The target was the intein N-terminal splicing region from Cytophagales, or possibly one domain of it. Its binding site lay mostly along a helical stretch near the C-terminus, with neighboring loops and strands completing the surface.

Target sequence: MIRYIFSALLLLLASSTYAQNIQELEKRNGFKDIELGSMADSVKGSKVKKEFKEKDLYPAKLYTVEHPDYEKIGEVRVKEIELKSYKDLIYEIKVLTDKDPRLMKALESLFGKADYDMKNQLYFWKSDRIILKFKATGKNFLELEYSSPVVRNMMKDDKEQKVDDIANDL

Starting antibody Fv: VH: QVQLVQSGAEVKKPGASVKVSCKASGYSFLIHFMHWVRQAPGQGLEWMGRIIVLNGATKYAPRLQDRVTMTRDTSTSTVYMELSSLRSEDTAVYYCARERGHTLDYWGQGTTVTVSS VL: DVVMTQSPLSLPVTLGQPASISCKSSQSLVRSEDGTLLNWFQQRPGQSPRRLIYWADKRDSGVPDRFSGSGSGTDFTLKISRVEAEDVGVYYCMQSIQLPWTFGQGTRLEIK

A model of the two together, with the target as the first chain:
Amino acid sequence: MIRYIFSALLLLLASSTYAQNIQELEKRNGFKDIELGSMADSVKGSKVKKEFKEKDLYPAKLYTVEHPDYEKIGEVRVKEIELKSYKDLIYEIKVLTDKDPRLMKALESLFGKADYDMKNQLYFWKSDRIILKFKATGKNFLELEYSSPVVRNMMKDDKEQKVDDIANDL
Amino acid sequence: QVQLVQSGAEVKKPGASVKVSCKASGYSFLIHFMHWVRQAPGQGLEWMGRIIVLNGATKYAPRLQDRVTMTRDTSTSTVYMELSSLRSEDTAVYYCARERGHTLDYWGQGTTVTVSS
Amino acid sequence: DVVMTQSPLSLPVTLGQPASISCKSSQSLVRSEDGTLLNWFQQRPGQSPRRLIYWADKRDSGVPDRFSGSGSGTDFTLKISRVEAEDVGVYYCMQSIQLPWTFGQGTRLEIK
Repeated sequence: MIRYIFSALLLLLASSTYAQNIQELEKRNGFKDIELGSMADSVKGSKVKKEFKEKDLYPAKLYTVEHPDYEKIGEVRVKEIELKSYKDLIYEIKVLTDKDPRLMKALESLFGKADYDMKNQLYFWKSDRIILKFKATGKNFLELEYSSPVVRNMMKDDKEQKVDDIANDL
Repeated sequence: QVQLVQSGAEVKKPGASVKVSCKASGYSFLIHFMHWVRQAPGQGLEWMGRIIVLNGATKYAPRLQDRVTMTRDTSTSTVYMELSSLRSEDTAVYYCARERGHTLDYWGQGTTVTVSS
Repeated sequence: DVVMTQSPLSLPVTLGQPASISCKSSQSLVRSEDGTLLNWFQQRPGQSPRRLIYWADKRDSGVPDRFSGSGSGTDFTLKISRVEAEDVGVYYCMQSIQLPWTFGQGTRLEIK
């Protein structure tokens, strides 16, 4: 009786410390108050940097973000924030920070242990609603990239109508 | 299979409000915008507004802006249109229509709203 | 707002003969990345509108090949090569280049 109770309690504790916390990632849905799928123009301190075509197909806009609320993550200095939007909706948030080993520790405390992508040499947390990627970049920086599979699917679906046109003409 | 199923017919008095629902199925609800279009008896089509389903942002026709509200419930894949301070000229069939690639590809069956004294 | 003007507003056609409907916009509907944002809808008696043509000349799935759209800039045409009884209804053009989206007045097609 007592042995099974301690074993069940230990499994519950072990389960809670190693599982990815996808619910917390989806609840936050971005970086600080910058949320995926919201209007990029409404982000405080955002300015359009350029218009471009994502993967040479999808009209998109690149924004820079400068505001005192985004200068640090705790003690970790934020160097740069960029947003990408499609149809004015944010589909990517990139945050560049100084190297600090406490950043990964904090991310894992919130979202659980990251998976590792060996091909692209980055760590990630993933759901149907949000992907968070974490990697070293350059010699002295870390990069957080939040991306929205939902808005990216909107991009692809909008272009699939042209494929349907070809099929209908065959 | 894409379907847009609207709520049933409504009879209202002048000054009341009406709220029409549009339940979507057969597609990824969040990646498309929804429009509302109405048609008075014997008349043409009038665009009323659009909601960005993903975040709830709206744009309305200027002549209706003070009286129309569009909302959505992502948990039930439903879009709503509410028109307040009803007048006899608001008697119409109200349609929801899905936006894909800057056009309206699927339309609901329509909801008749009759405003009579 | 973009004004859409259709002609004729009433179109009686003998069964089996061609029909042509004109739609003119108060400004260009060309957008470089998306082509021409002009749409045609058919509304049969007692039914919801149905999309026929999008982006000026792209026929929707399930629309017979006797329907075709043409034009660019501000002048557009919907053609029916041979009118059938099922084609009776009202035809609307719509611009989708800017909000508010706007429709033409409609063209009522009748057999006779």

All structures and binding effects described here were predicted by computer, not measured in a lab. Antibody residues carry H: for the heavy chain or L: for the light, numbered sequentially along each chain. Target residues have no prefix.

At the start, H:I31, H:F33, H:I52 and H:L54 covered a hydrophobic patch formed by M39, L89, V150 and M154. H:E99 paired with K87, and H:R100 with D157 and D164. Each variant was compared with the parent sequence, the best design up to that point.

The first variant changed A to H at position H:57, and the modelled interaction got stronger. Alanine in this CDR-H2 position had made no lasting contact, whereas histidine reached M39, plausibly extending coverage of the patch. Elsewhere, L:S61 gained a hydrogen bond to N168, and L:D60 came close to the like-charged D165. This variant became the parent sequence.

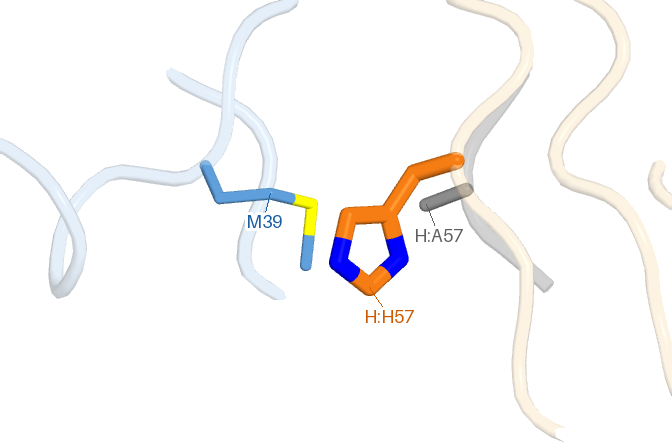
A to H at position H:57 beside M39, with the old side chain gray, the new one orange and target residues blue. Dashes in these pictures mark polar contacts in a single prediction; some don't hold up in repeat predictions, and the text doesn't count them.

Combining L to F at position H:30 with R to T at position H:100 was predicted to be strongly deleterious. H:L30 had only grazed the target, but H:R100 in CDR-H3 had held two salt bridges and rested against Q161. A short, neutral threonine could hardly replace that, although the variant gave no reliable structure to confirm the explanation.

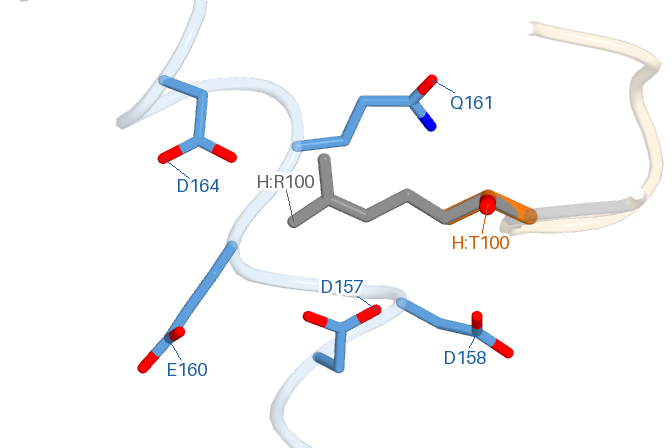
R to T at position H:100, overlaid on the parent's pose near D157, Q161 and D164.

The next variant carried H to A at position H:57, H to D at position H:102 and D to S at position L:60. Together they were predicted to be neutral. Packing against M39 and K87 faded with the two histidines, while serine removed a negative charge beside D165. Those effects may have cancelled, and the parent sequence stayed.

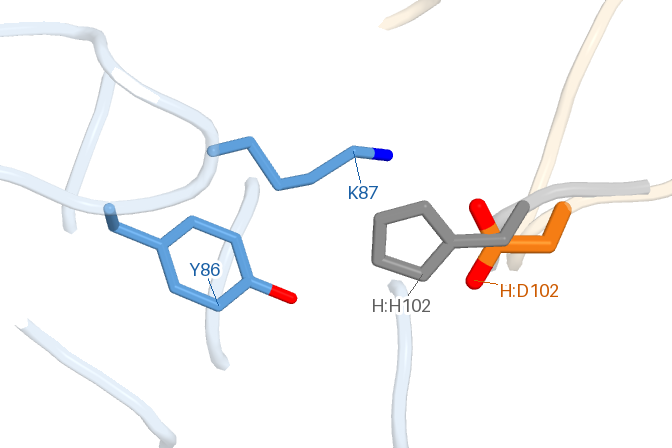
H to D at position H:102, with Y86 and K87.

With R to K at position H:100 and S to I at position L:32, the modelled interaction got much weaker. Lysine kept the salt bridge to D157 but lost the one to D164, along with a hydrogen bond to the D157 backbone. Light-chain hydrogen bonds to Q161 and N168 also disappeared. Neither residue at L:32 engaged the target steadily, suggesting that arginine's broad, branched tip offered something that charge alone did not.

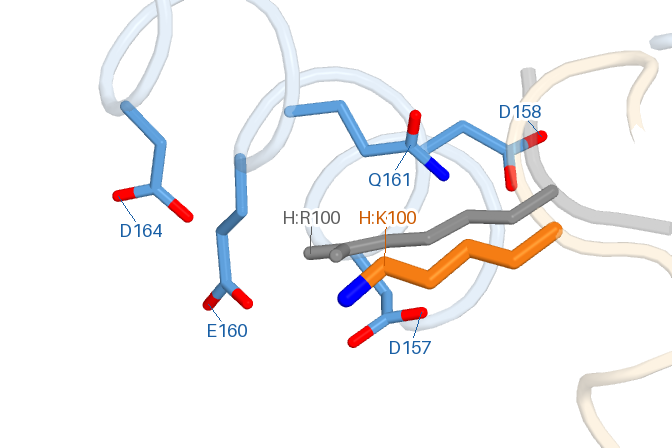
R to K at position H:100, among D157, Q161 and D164.

Three edits then came together: H to K at position H:32, K to N at position L:58 and D to H at position L:60. The set was predicted to be beneficial. H:K32 turned a hydrogen bond with D157 into a salt bridge. In CDR-L2, L:N58 hydrogen-bonded to K162, which lysine had merely brushed, and L:H60 removed the acid facing D165. Better charge matching was a plausible cause, though no single edit could take the credit. All three were carried forward.

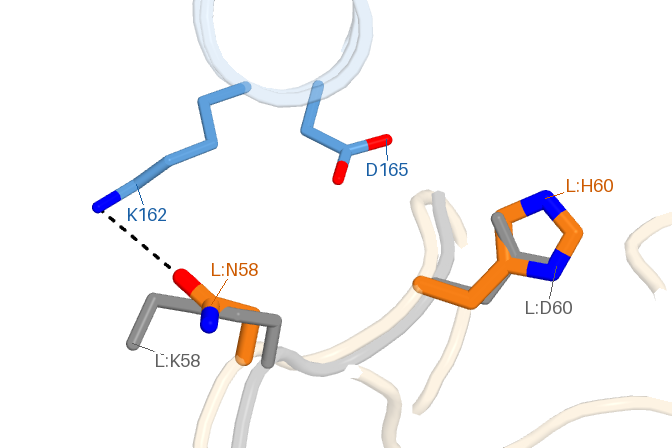
K to N at position L:58 and D to H at position L:60, with K162 and D165.

Changing R to Y at position H:100, G to L at position H:101 and E to L at position L:33 made the modelled interaction far weaker. Tyrosine still lay against Q161 and found the K162 backbone, but both arginine salt bridges were gone. H:L101 traded a backbone hydrogen bond to D158 for packing, while L:L33 sat against E51 and P59. H:E99 also lost K87. New salt bridges elsewhere apparently could not make up for the disturbed CDR-H3.

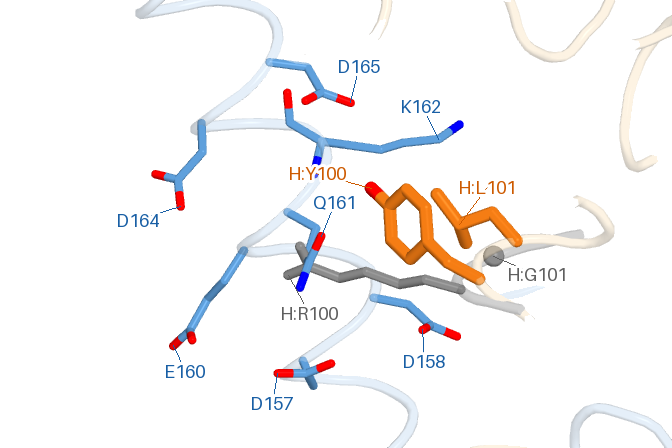
R to Y at position H:100 and G to L at position H:101, near D157, D158, Q161, K162 and D164.

On its own, K to H at position H:32 was predicted to be neutral. The salt bridge to D157 became a hydrogen bond again, so either kind of polar contact seemed sufficient. The parent sequence kept its lysine.

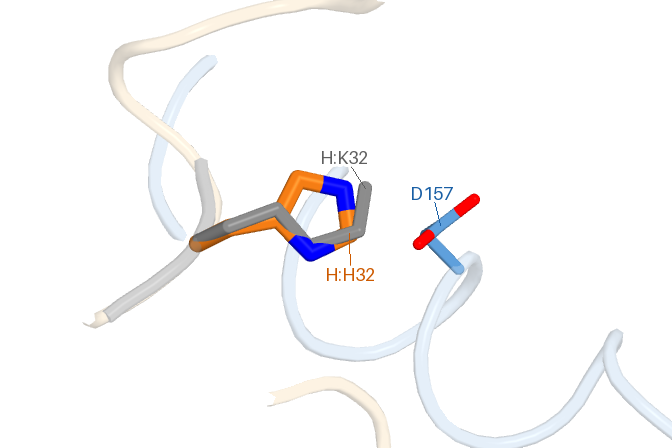
K to H at position H:32, next to D157.

R to K at position L:31 plus N to K at position L:58 left the modelled interaction about the same. Neither basic residue at L:31 found a stable partner. L:K58 gave up the hydrogen bond to K162, hinting that this bond contributed little by itself. Neither edit was kept.

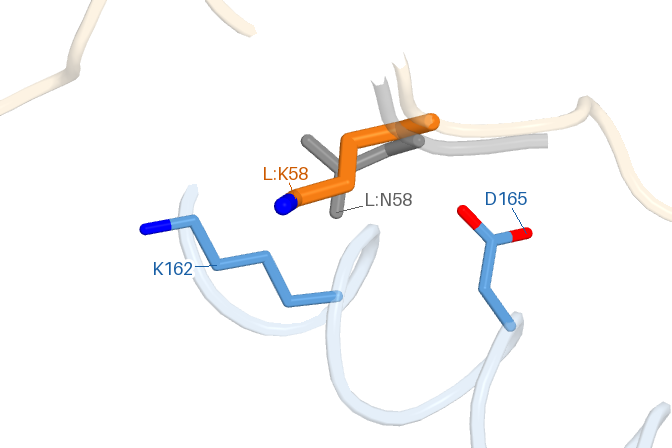
N to K at position L:58, with K162 and D165.

Another variant paired I to N at position H:31 with E to T at position L:33, and the predicted effect was neutral. Isoleucine had leaned on M154 and D157; asparagine stayed against M154 and hydrogen-bonded to its backbone, perhaps an even trade. Threonine preserved the contacts with K53 and P59 without placing a negative charge near E51. The parent sequence was unchanged.

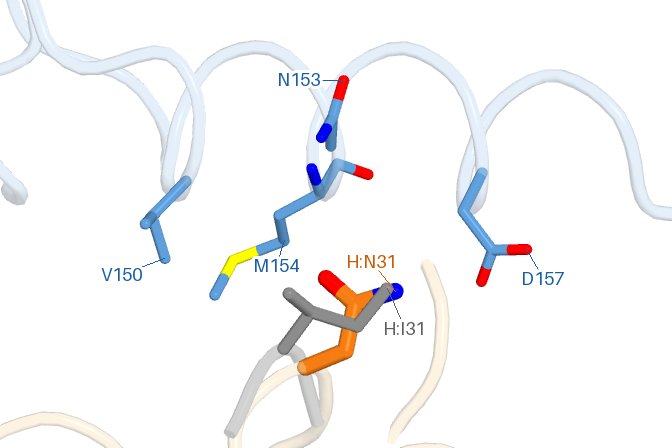
I to N at position H:31, alongside V150, N153, M154 and D157.

The single edit L to F at position H:54 was predicted to be highly deleterious. Leucine had nestled against V150, and phenylalanine touched both V150 and G37, so the contacts did not explain the loss. A rigid aromatic ring may simply have fitted this part of the patch less well.

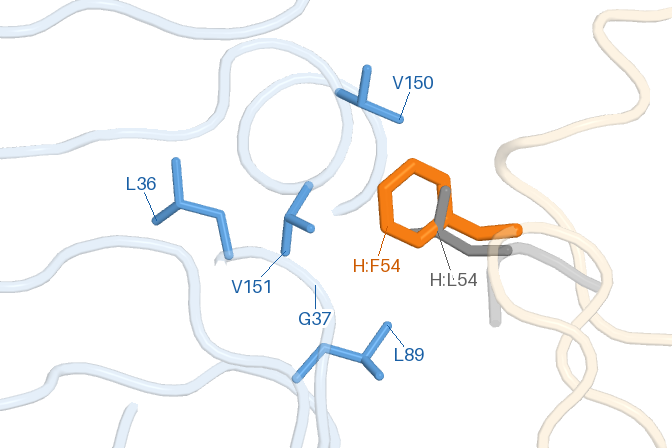
L to F at position H:54, surrounded by L36, G37, L89, V150 and V151.

After E to K at position L:33, N to D at position L:58 and L to A at position L:99, the modelled interaction held steady. L:K33 spread across E51, F52, K53 and P59, and L:D58 replaced the hydrogen bond to K162 with a salt bridge. Position L:99 had no persistent contact either way. The charges looked better matched, but with no predicted gain the edits were dropped.

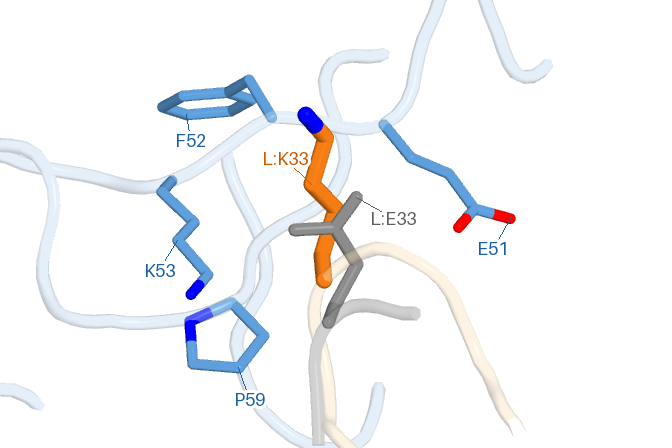
E to K at position L:33, with E51, F52, K53 and P59.

When K to H at position H:32 came with R to F at position L:31, the modelled interaction got stronger. H:H32 again hydrogen-bonded to D157. In CDR-L1, phenylalanine settled against P59, where arginine had made no steady contact, and H:H102 gained packing with Y58 and a hydrogen bond to Y86. Since the H:32 edit alone had been neutral in the same parent sequence, the gain probably came from L:F31, consistent with the tendency of aromatic rings to stack on proline. Both edits were kept.

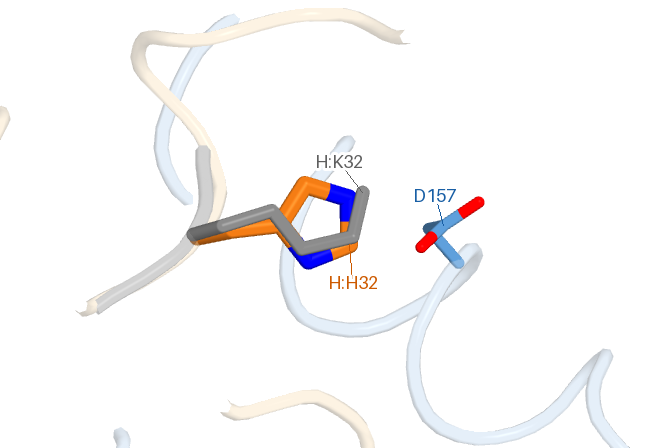
K to H at position H:32, shown with D157.

Changing G to M at position H:101 made the modelled interaction much weaker. The backbone hydrogen bond to D158 survived, and methionine added contacts with D158 and Q161. However, H:H102 lost its bond to Y86, and L:D34 lost both Y58 and a salt bridge to K159. A bulky side chain here seemed to push neighboring residues off their partners.

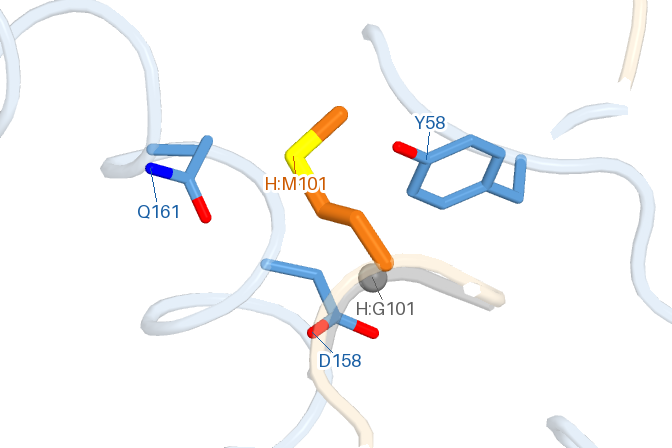
G to M at position H:101, near Y58, D158 and Q161.

R to L at position H:100 together with W to M at position L:55 was predicted to be deleterious. Leucine retained contact with Q161 but could not pair with D157 or D164. Methionine gave up tryptophan's packing against Y58 and only skimmed K162, while H:H102 lost Y58, Y86 and K87. Either edit could have contributed, and neither was kept.

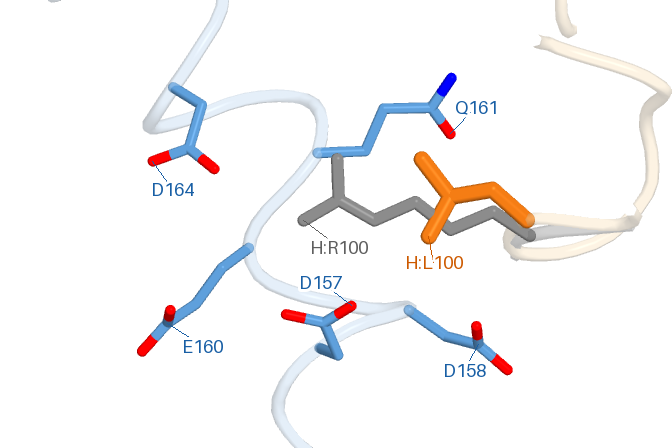
R to L at position H:100, with D157, Q161 and D164.

The best design overall was the variant that introduced L:F31, and its modelled interaction was far stronger than that of the start. Its net edits were A to H at position H:57, R to F at position L:31, K to N at position L:58 and D to H at position L:60.

Final sequence: VH: QVQLVQSGAEVKKPGASVKVSCKASGYSFLIHFMHWVRQAPGQGLEWMGRIIVLNGHTKYAPRLQDRVTMTRDTSTSTVYMELSSLRSEDTAVYYCARERGHTLDYWGQGTTVTVSS VL: DVVMTQSPLSLPVTLGQPASISCKSSQSLVFSEDGTLLNWFQQRPGQSPRRLIYWADNRHSGVPDRFSGSGSGTDFTLKISRVEAEDVGVYYCMQSIQLPWTFGQGTRLEIK

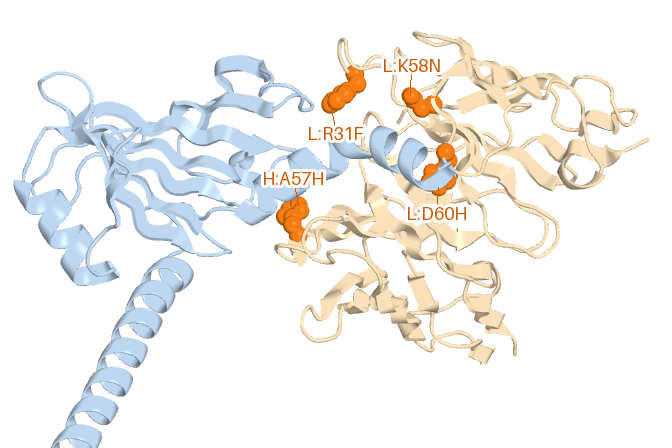
The final complex, with the target pale blue, the binder pale orange and side chains that differ from the start as orange spheres.

Against this target, the predictions favored a heavy chain that covered the hydrophobic patch with H:F33, H:I52 and H:L54, extended toward M39 by histidine at H:57. They also favored a polar CDR-H3: glutamate at H:99 for K87, arginine at H:100 to span D157 and D164, glycine at H:101, and H:H102 beside Y58 and Y86. On the light chain, the preferred design placed aromatic rings at L:31 and L:55 against P59 and Y58, with polar side chains along the helix from Q161 to N168.

Positions H:31, H:32, L:33 and L:58 tolerated polar alternatives. The predictions argued against phenylalanine at H:54, bulk at H:101 and replacing H:R100. That arginine was only ever changed alongside other edits, but every variant lacking it was predicted to bind more weakly, even the one with lysine.